Sequence changes in an antibody Fv modelled against methyltransferase type 11

Target, methyltransferase type 11 (possibly a single domain): MKIKITKVDTLNGDGSITLEECGLKIGEVLEVDGHFNDGSYCVIAPRNSEFIQAGDNISVSKDECEVVEE

Starting Fv: VH: QVQLQQSGSEMARPGASVKLPCKASGDNFIRDNIHWVKQRHGHGPEWIGNIDLNRIKINYAEKFKNKVTLTVDRSSRTVYMHLSRLTSEDSAVYYCTRSRGDIGMDYWGQGTSLTVSS VL: DILMTQTPLSLPVSLGDQASISCRSSQNLLLSNGNTYLEWYLQRPGQSPKLLIYKVSNRASGVPDRFSGSGSGTDFTLKISRVEAEDLGIYYCFQNHNGRYTFGGGTKLEIK

Predicted starting complex, target first:
């Protein structure tokens, strides 16, 4: 399953960081590695950023992406 | 050096609630995925749930989703597990543990021993 | 839920023996991205569990090479090439499939 990032500037609450701060970019296509209870997708970080290293898990909310491959 | 600090023992009455802390030391707390594990004396471990700290996303095991709430205080670098409506079946050791990426739960707290009795 | 069945429940050994512990899942653990999140833990008496193996076959940091993991799909194995006294305890397999996590029931490795 693959998702395409459509938003990177959303905070999920106090202490969270944005997808941009996780190093993700609008238009980027990522493979889904898992799910959370609210239907958010788990993806694997493709690169280092200020807060995240390549290989870390990143959660992507349903409203921050679209499914592009089942 | 990553360490997860838990309280050693907690006592509670049936019907009460308890809030178990898991304080992380070290850098890069935001990268952590904090899991909670229940182990009753003489039994195997049970996975309760996890919280992914970069985006504050949570999974609960179905068995625990109406018993447990996970929260985080980033300023104190502490994850809390809230247990509600306690019964004697909740008496157990509760571990917090962390994972990152594809490496499993590689750092474990010492566990909190919870006793629920009249 | 995905059930994880371990065999045997108890495995008596002499020091220096080879040991083999089996874990079987109730469904295929292979994800569409090719990953399988199957892990092995050792719990010694009075201690928290300790990670041995992640992603089926990768040894965690500091784990001796006498431990090896293998398997795919629904069937997984942990092998110890020469059992040492520090290896005694209860072994658990553990899986994560799409955010649903399950421990196996355990295998006790003990002296004959």
């Amino acid at each position: 399953m693959k998702i395409k990032i459509t938003k990177v500037d959303t905070l999920n609450g106090d202490g969270s960081i944005t997808l941009e701060e996780c190093g993700l970019k609008i238009g980027e296509v990522l493979e889904v590695d898992g799910h959370f209870n609210d239907g958010s997708y788990c993806v694997i970080a493709p690169r280092n950023s200020e807060f995240i290293q390549a290989g870390d898990n990143i959660s992507v909310s349903k409203d921050e992406c679209e499914v592009v491959e089942e | 050096q990553v360490q997860l600090q838990q309280s050693g023992s907690e006592m509670a009455r049936p019907g009460a609630s308890v809030k178990l802390p898991c304080k992380a030391s070290g850098d890069n707390f935001i990268r952590d995925n904090i899991h909670w594990v229940k182990q009753r004396h003489g039994h195997g471990p049970e996975w309760i749930g996890n919280i992914d700290l970069n985006r504050i996303k949570i999974n609960y095991a179905e068995k625990f989703k109406n018993k447990v709430t996970l929260t985080v205080d980033r300023s104190s670098r502490t994850v809390y597990m809230h247990l509600s409506r306690l019964t004697s079946e909740d008496s157990a050791v509760y571990y917090c543990t962390r994972s990152r990426g594809d490496i499993g739960m590689d750092y474990w707290g010492q566990g909190t021993s919870l006793t629920v009795s009249s | 839920d995905i059930l994880m069945t371990q065999t045997p429940l108890s495995l008596p050994v002499s020091l220096g023996d080879q040991a083999s512990i089996s874990c079987r899942s109730s469904q295929n653990l292979l994800l569409s991205n090719g990953n399988t999140y199957l892990e092995w833990y050792l719990q010694r008496p009075g201690q928290s569990p300790k990670l041995l193996i992640y992603k089926v076959s990768n040894r965690a940091s500091g784990v001796p090479d006498r431990f090896s993991g293998s398997g795919s799909g629904t069937d997984f194995t942990l092998k110890i090439s020469r059992v040492e006294a520090e290896d005694l305890g209860i072994y658990y397999c553990f899986q994560n499939h799409n955010g649903r996590y399950t421990f196996g029931g355990g295998t006790k490795l003990e002296i004959k």

The heavy chain (HC), chiefly through CDR-H2, faced the target loop bearing Gly15 and Ile17 and the surface around Phe36, Asn57 and Ser59. The light chain (LC) placed CDR-L1 against an acidic strand carrying Glu31 and Asp33. Binder residues are prefixed HC or LC, unprefixed residues belong to the target, and numbering is sequential along each chain.

All structures, and the effect of every change, were computed rather than measured. Each trial was built on and compared with the best design so far, called the incumbent.

1. HC Arg55Ser changed a CDR-H2 residue that hydrogen-bonded to the backbones of Thr10, Ile17 and Ser59, lay against Leu19 and formed a salt bridge with Glu64. The variant ranked far lower and was discarded. It could not be placed reliably on the target, probably because serine lacks both the reach and the charge for those interactions.

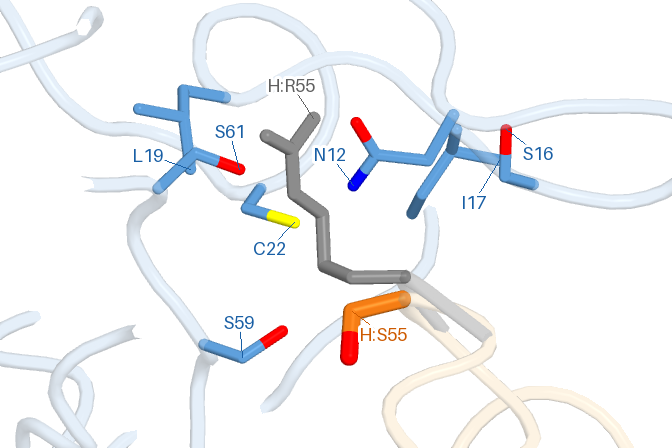
HC Arg55Ser laid onto the incumbent's pose near Ile17, Leu19 and Ser59, with the old side chain gray, the new one orange and target residues blue. Throughout, dashed lines are the polar contacts of just the one model drawn; the text counts only contacts that most of the models share.

2. LC Ser32Lys altered a CDR-L1 serine hydrogen-bonded to the backbone of Met1. Predicted binding was essentially unchanged, and the incumbent stayed. Lysine only grazed Met1 and Glu70, suggesting that the original bond contributed little.

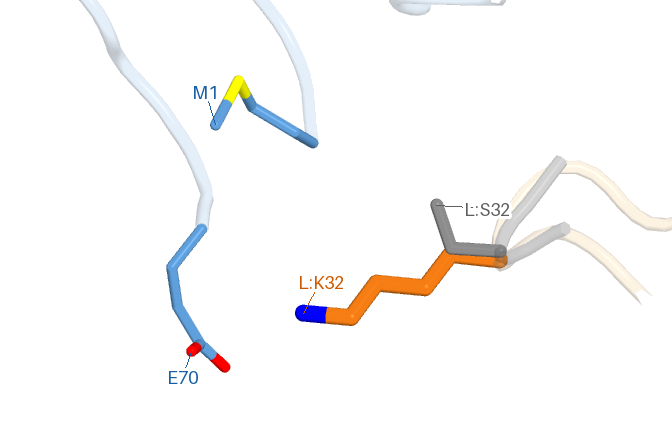
LC Ser32Lys beside Met1 and Glu70.

3. LC Asn98Lys replaced a CDR-L3 residue in light contact with Asp33, Gly34 and His35. The variant underperformed in silico and was dropped. Lysine merely brushed Gly34 and His35 and made no salt bridge with Asp33. These sparse contacts did not explain the decline.

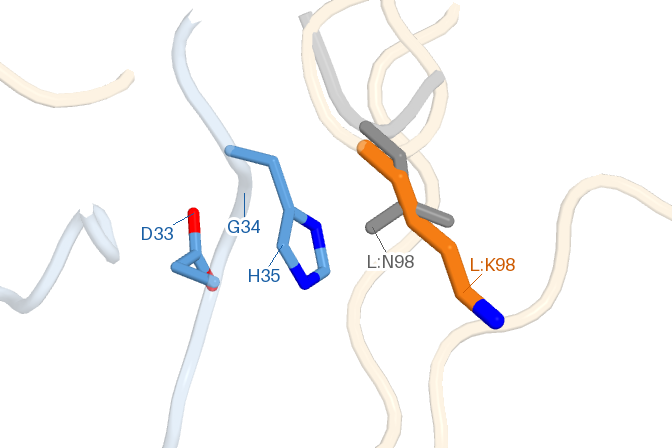
LC Asn98Lys with Asp33, Gly34 and His35.

4. LC Leu31Ser shortened a CDR-L1 side chain that just reached Asp33. The change was predicted to weaken binding and was not kept. Serine had no persistent contact, and LC Asn35 lost its hydrogen bond to Asp33, although LC Ser32 gained one to Glu31. Leucine may have helped position the loop.

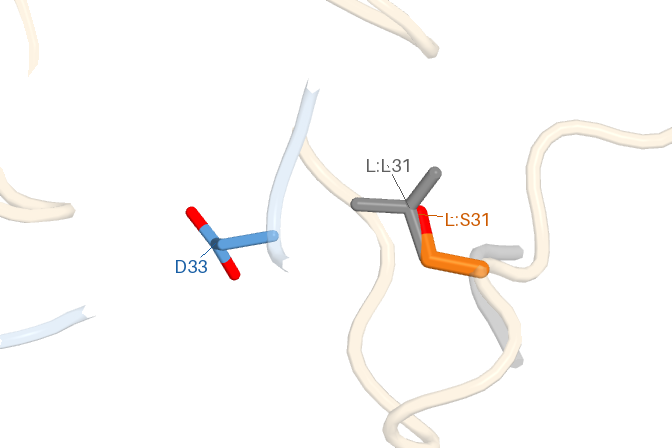
LC Leu31Ser near Asp33.

5. LC Asn35Thr changed a CDR-L1 residue hydrogen-bonded to Asp33. The variant was a poorer predicted binder, so asparagine remained. Threonine made no lasting contact, probably because its shorter, branched side chain could not bring a donor to the carboxylate.

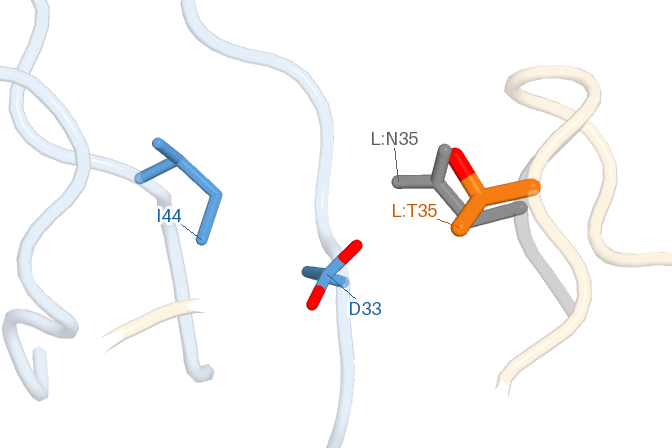
LC Asn35Thr with Asp33 and Ile44.

6. HC Arg55Trp put an aromatic residue in place of the arginine that engaged Glu64 and the target backbone. This was expected to be a much weaker binder and was rejected. No dependable binding mode emerged. Bulk apparently could not substitute for a flexible, charged side chain able to donate hydrogen bonds in several directions.

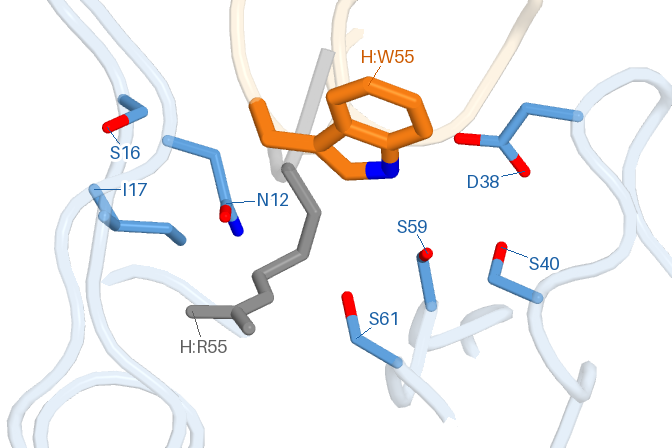
HC Arg55Trp with Asn12, Ile17, Asp38 and Ser59.

7. HC Arg31Asn and HC Leu53Ser were made together. The CDR-H1 arginine had a hydrogen bond to Gln53 and a salt bridge with Asp56, whereas the CDR-H2 leucine had no consistent target contact. The pair ranked far lower and was discarded. The modelled placement was uncertain. Loss of the salt bridge or of support for CDR-H2 could have been responsible, but the changes were not tested separately.

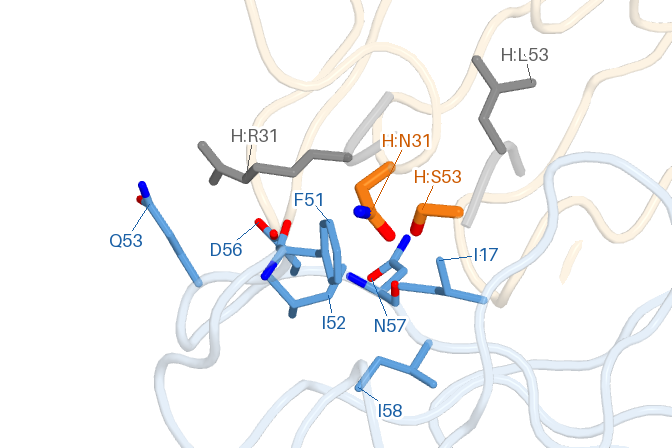
HC Arg31Asn and HC Leu53Ser laid onto the incumbent's pose near Ile17, Gln53 and Asp56.

8. HC Asn54Phe changed a CDR-H2 residue that rested on Ile17, shared a main-chain hydrogen bond with it and also bonded to the backbone of Asn57. The variant underperformed severely in silico and was dropped. It had no reliable docked arrangement. The larger ring, which cannot donate the amide's hydrogen bond, may have been hard to accommodate.

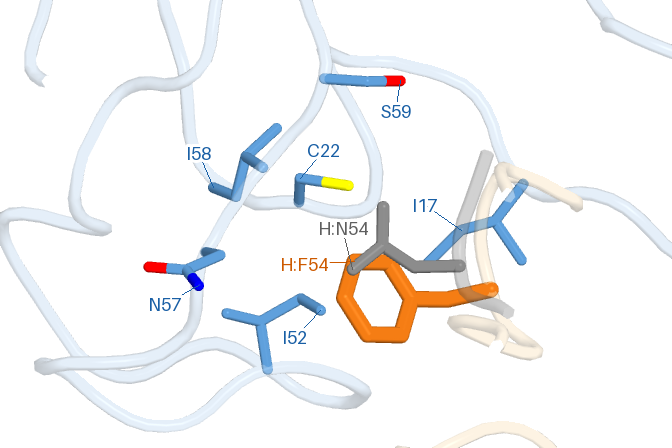
HC Asn54Phe among Ile17, Cys22, Ile52 and Asn57.

9. LC Asn33Ser shortened a CDR-L1 residue that touched Glu31 and hydrogen-bonded to Asp33. The change was predicted to strengthen binding, and the variant became the incumbent. Serine kept the bond and lay against both acidic residues. In CDR-L3, LC Asn98 now packed against His35 and LC Gly99 formed a main-chain hydrogen bond with it, while some HC contacts lapsed, including the bond from HC Asn59 to His35. The smaller residue may have let the LC settle closer to this strand.

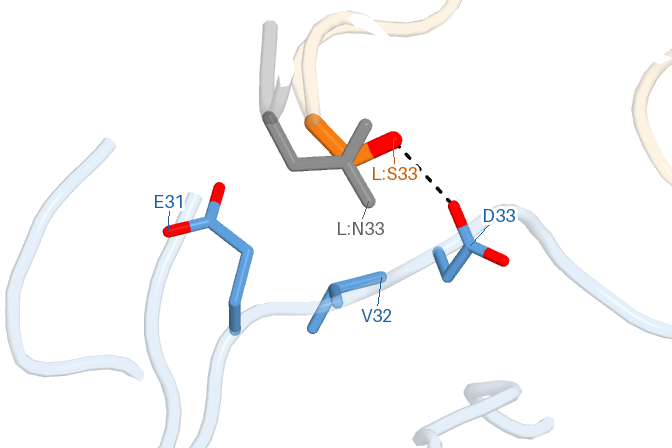
LC Asn33Ser beside Glu31, Val32 and Asp33.

10. LC Ser33Thr added a methyl group to the serine now contacting Glu31 and Asp33. The variant ranked about level, and serine was retained. Threonine reproduced the contacts, including the hydrogen bond, suggesting that either small hydroxyl residue suited the position.

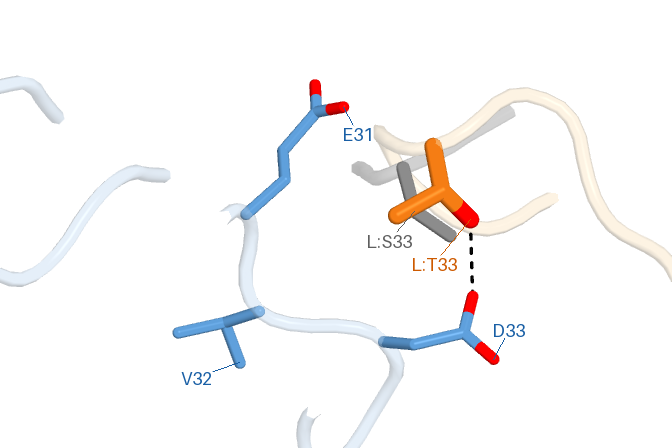
LC Ser33Thr beside Glu31, Val32 and Asp33.

11. HC Asn59Ser altered a CDR-H2 residue lying against Phe36 and Asn37 and hydrogen-bonded to the latter's backbone. The variant was expected to be a weaker binder and was set aside. Serine touched only Phe36, and LC Asn98 lost its packing against His35. Serine was probably too short to engage Asn37.

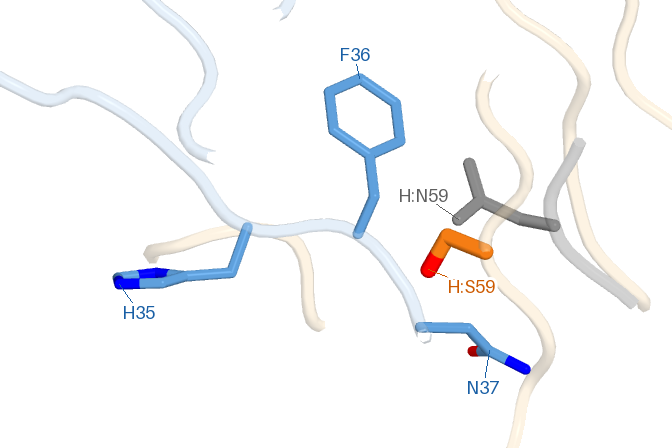
HC Asn59Ser with His35, Phe36 and Asn37.

12. HC Leu53Glu introduced a charge at a CDR-H2 position that only skimmed Gly15. This was a far poorer predicted binder, and leucine stayed. Glutamate found no stable partner on the target, and HC Ile56 lost contact with Gly15. So small a difference hardly explained the decline. Leucine may have supported the loop's shape, or the acidic target may have disfavored added negative charge.

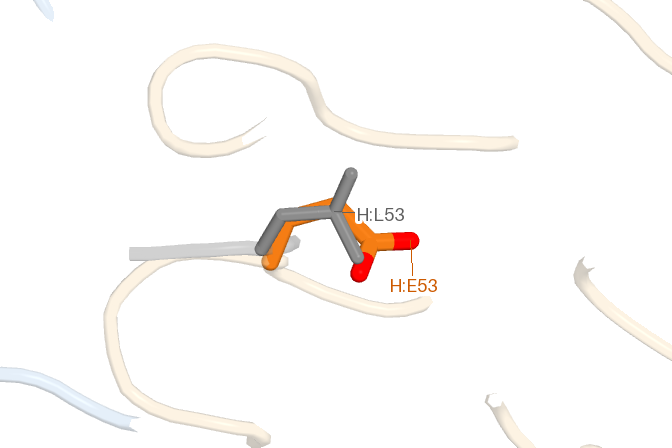
HC Leu53Glu, with no target residue near enough to be drawn.

13. HC Asp52Phe was combined with HC Ile103Arg. The CDR-H2 aspartate lay against Phe36, and the CDR-H3 isoleucine had no regular target contact. The pair outperformed the incumbent in silico and was carried forward. Phenylalanine packed against Phe36 and Asn57, while arginine made no sustained contact. HC Asn33 and the backbone of HC Gly101 gained hydrogen bonds to Asn57, though HC Arg55 lost its packing against Ser59. A ring plausibly suited Phe36 better than a carboxylate did, but both changes also made the Fv more positive, and neither could be credited alone.

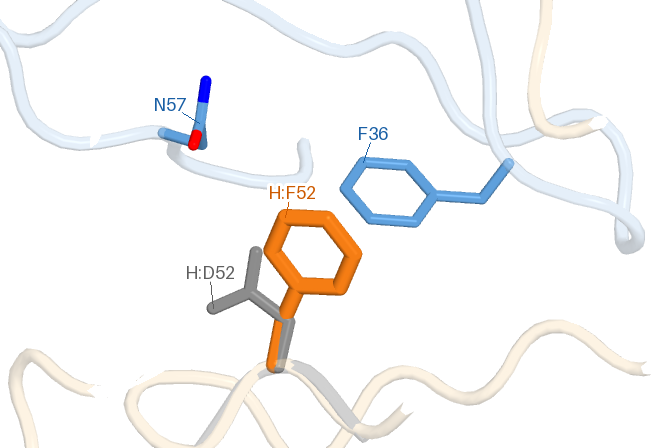
HC Asp52Phe with Phe36 and Asn57.

14. HC Asn54Phe was tried on the new incumbent, where asparagine still bonded to the backbones of Ile17 and Asn57. The variant ranked lower and was not kept. Phenylalanine preserved the main-chain bond to Ile17 and contacted Ile17, Cys22, Ile52, Asn57 and Ile58. However, the bond to Asn57 disappeared, as did packing of HC Ile30 against Phe51 and HC Ile56 against Gly15. Broader nonpolar contact apparently did not repay those losses.

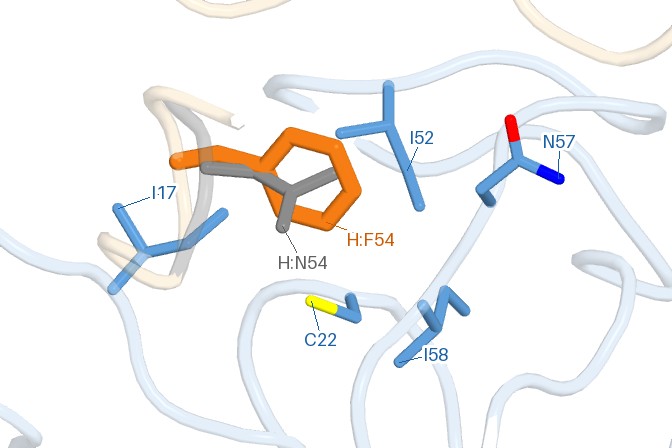
HC Asn54Phe with Ile17, Cys22, Ile52, Asn57 and Ile58.

15. HC Ile30Leu and HC Gly101Asp changed a CDR-H1 residue resting on Ile17 and Phe51 and a CDR-H3 glycine whose backbone bonded to Asn57. Predicted binding was about the same, and neither change was adopted. Leucine kept the hydrophobic contacts. Aspartate touched Gly55 but sat near the like-charged Asp56. The bonds from HC positions 33 and 101 to Asn57 were lost, while HC Arg31 gained packing against Asp56, so gains and losses may have cancelled.

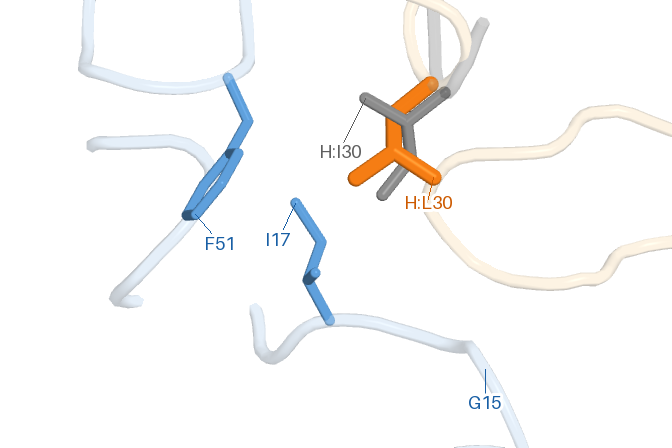
HC Ile30Leu near Gly15, Ile17 and Phe51.

16. HC Phe52Tyr added a hydroxyl to the ring lying against Phe36 and Asn57. The variant performed comparably in silico, leaving the incumbent in place. Tyrosine made the same contacts with no new hydrogen bond to the target, suggesting that the ring was the useful feature.

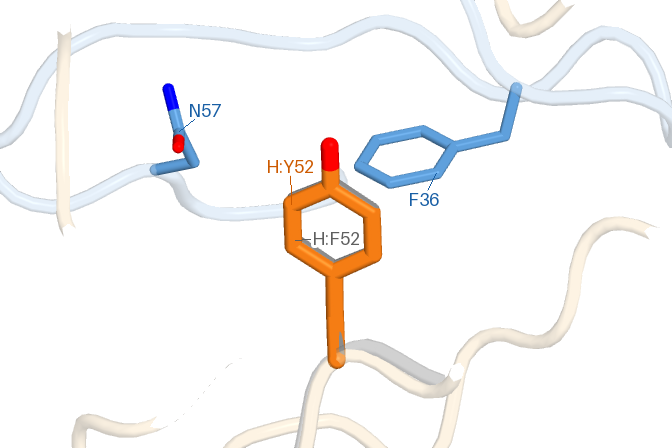
HC Phe52Tyr with Phe36 and Asn57.

17. HC Arg55Phe and LC Ser33Gly replaced the arginine bonded to Glu64 and the target backbone, and the serine bonded to Asp33. The pair was predicted to weaken binding and was rejected. Phenylalanine packed against Ile17, Leu19, Cys22, Ile58 and Ser59 without arginine's polar bonds, and glycine only brushed Glu31 and Val32. HC Ile30 and HC Ile56 lost packing, although HC Lys57 gained a hydrogen bond to Ser40. Lost polar bonds at either changed position could have accounted for the result.

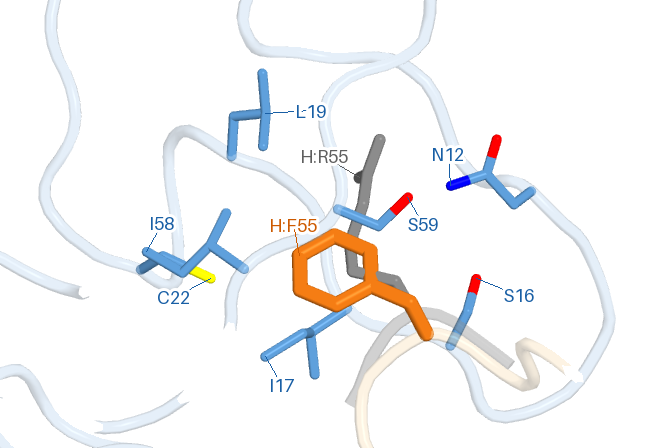
HC Arg55Phe among Ile17, Leu19, Cys22, Ile58 and Ser59.

The best design carried LC Asn33Ser, HC Asp52Phe and HC Ile103Arg. It ranked far higher than the starting Fv, and its interface was predicted with confidence.

Final Fv: VH: QVQLQQSGSEMARPGASVKLPCKASGDNFIRDNIHWVKQRHGHGPEWIGNIFLNRIKINYAEKFKNKVTLTVDRSSRTVYMHLSRLTSEDSAVYYCTRSRGDRGMDYWGQGTSLTVSS VL: DILMTQTPLSLPVSLGDQASISCRSSQNLLLSSGNTYLEWYLQRPGQSPKLLIYKVSNRASGVPDRFSGSGSGTDFTLKISRVEAEDLGIYYCFQNHNGRYTFGGGTKLEIK

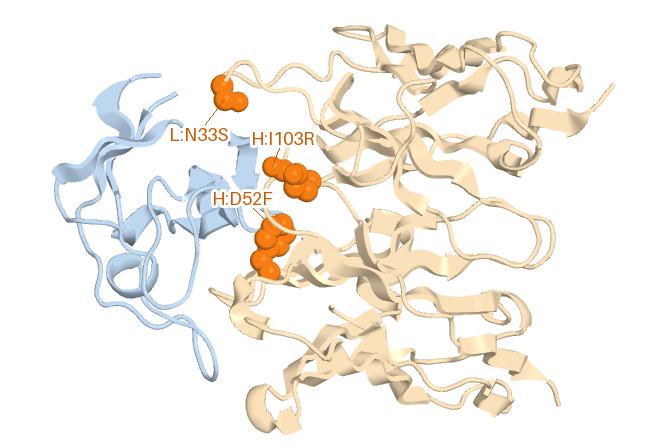
The final complex, with the target pale blue, the Fv pale orange and side chains that differ from the start as orange spheres.

Overall, the predictions favored an interface carried by CDR-H2, with polar side chains that reach the target backbone: HC Arg55 for Thr10, Ile17 and Ser59, together with its salt bridge to Glu64, HC Asn54 for Asn57, and HC Asn59 for Asn37. They favored leucine at HC 53 despite its scant contact, and phenylalanine or tyrosine at HC 52 against Phe36, although those rings were assessed only alongside HC Arg103. In CDR-H1, the best design kept an aliphatic residue at HC 30 and paired HC Arg31 with Asp56.

On the LC, the predictions favored hydrogen-bond donors around the target's Asp33, namely serine or threonine at LC 33 and asparagine at LC 35, beside the unvaried LC Tyr37 and with LC Leu31 retained. They disfavored trading the polar bonds of HC 54 or HC 55 for aromatic bulk, shortening HC Arg55, HC Asn59 or LC Asn35, and placing glutamate at HC 53 or lysine at LC 98.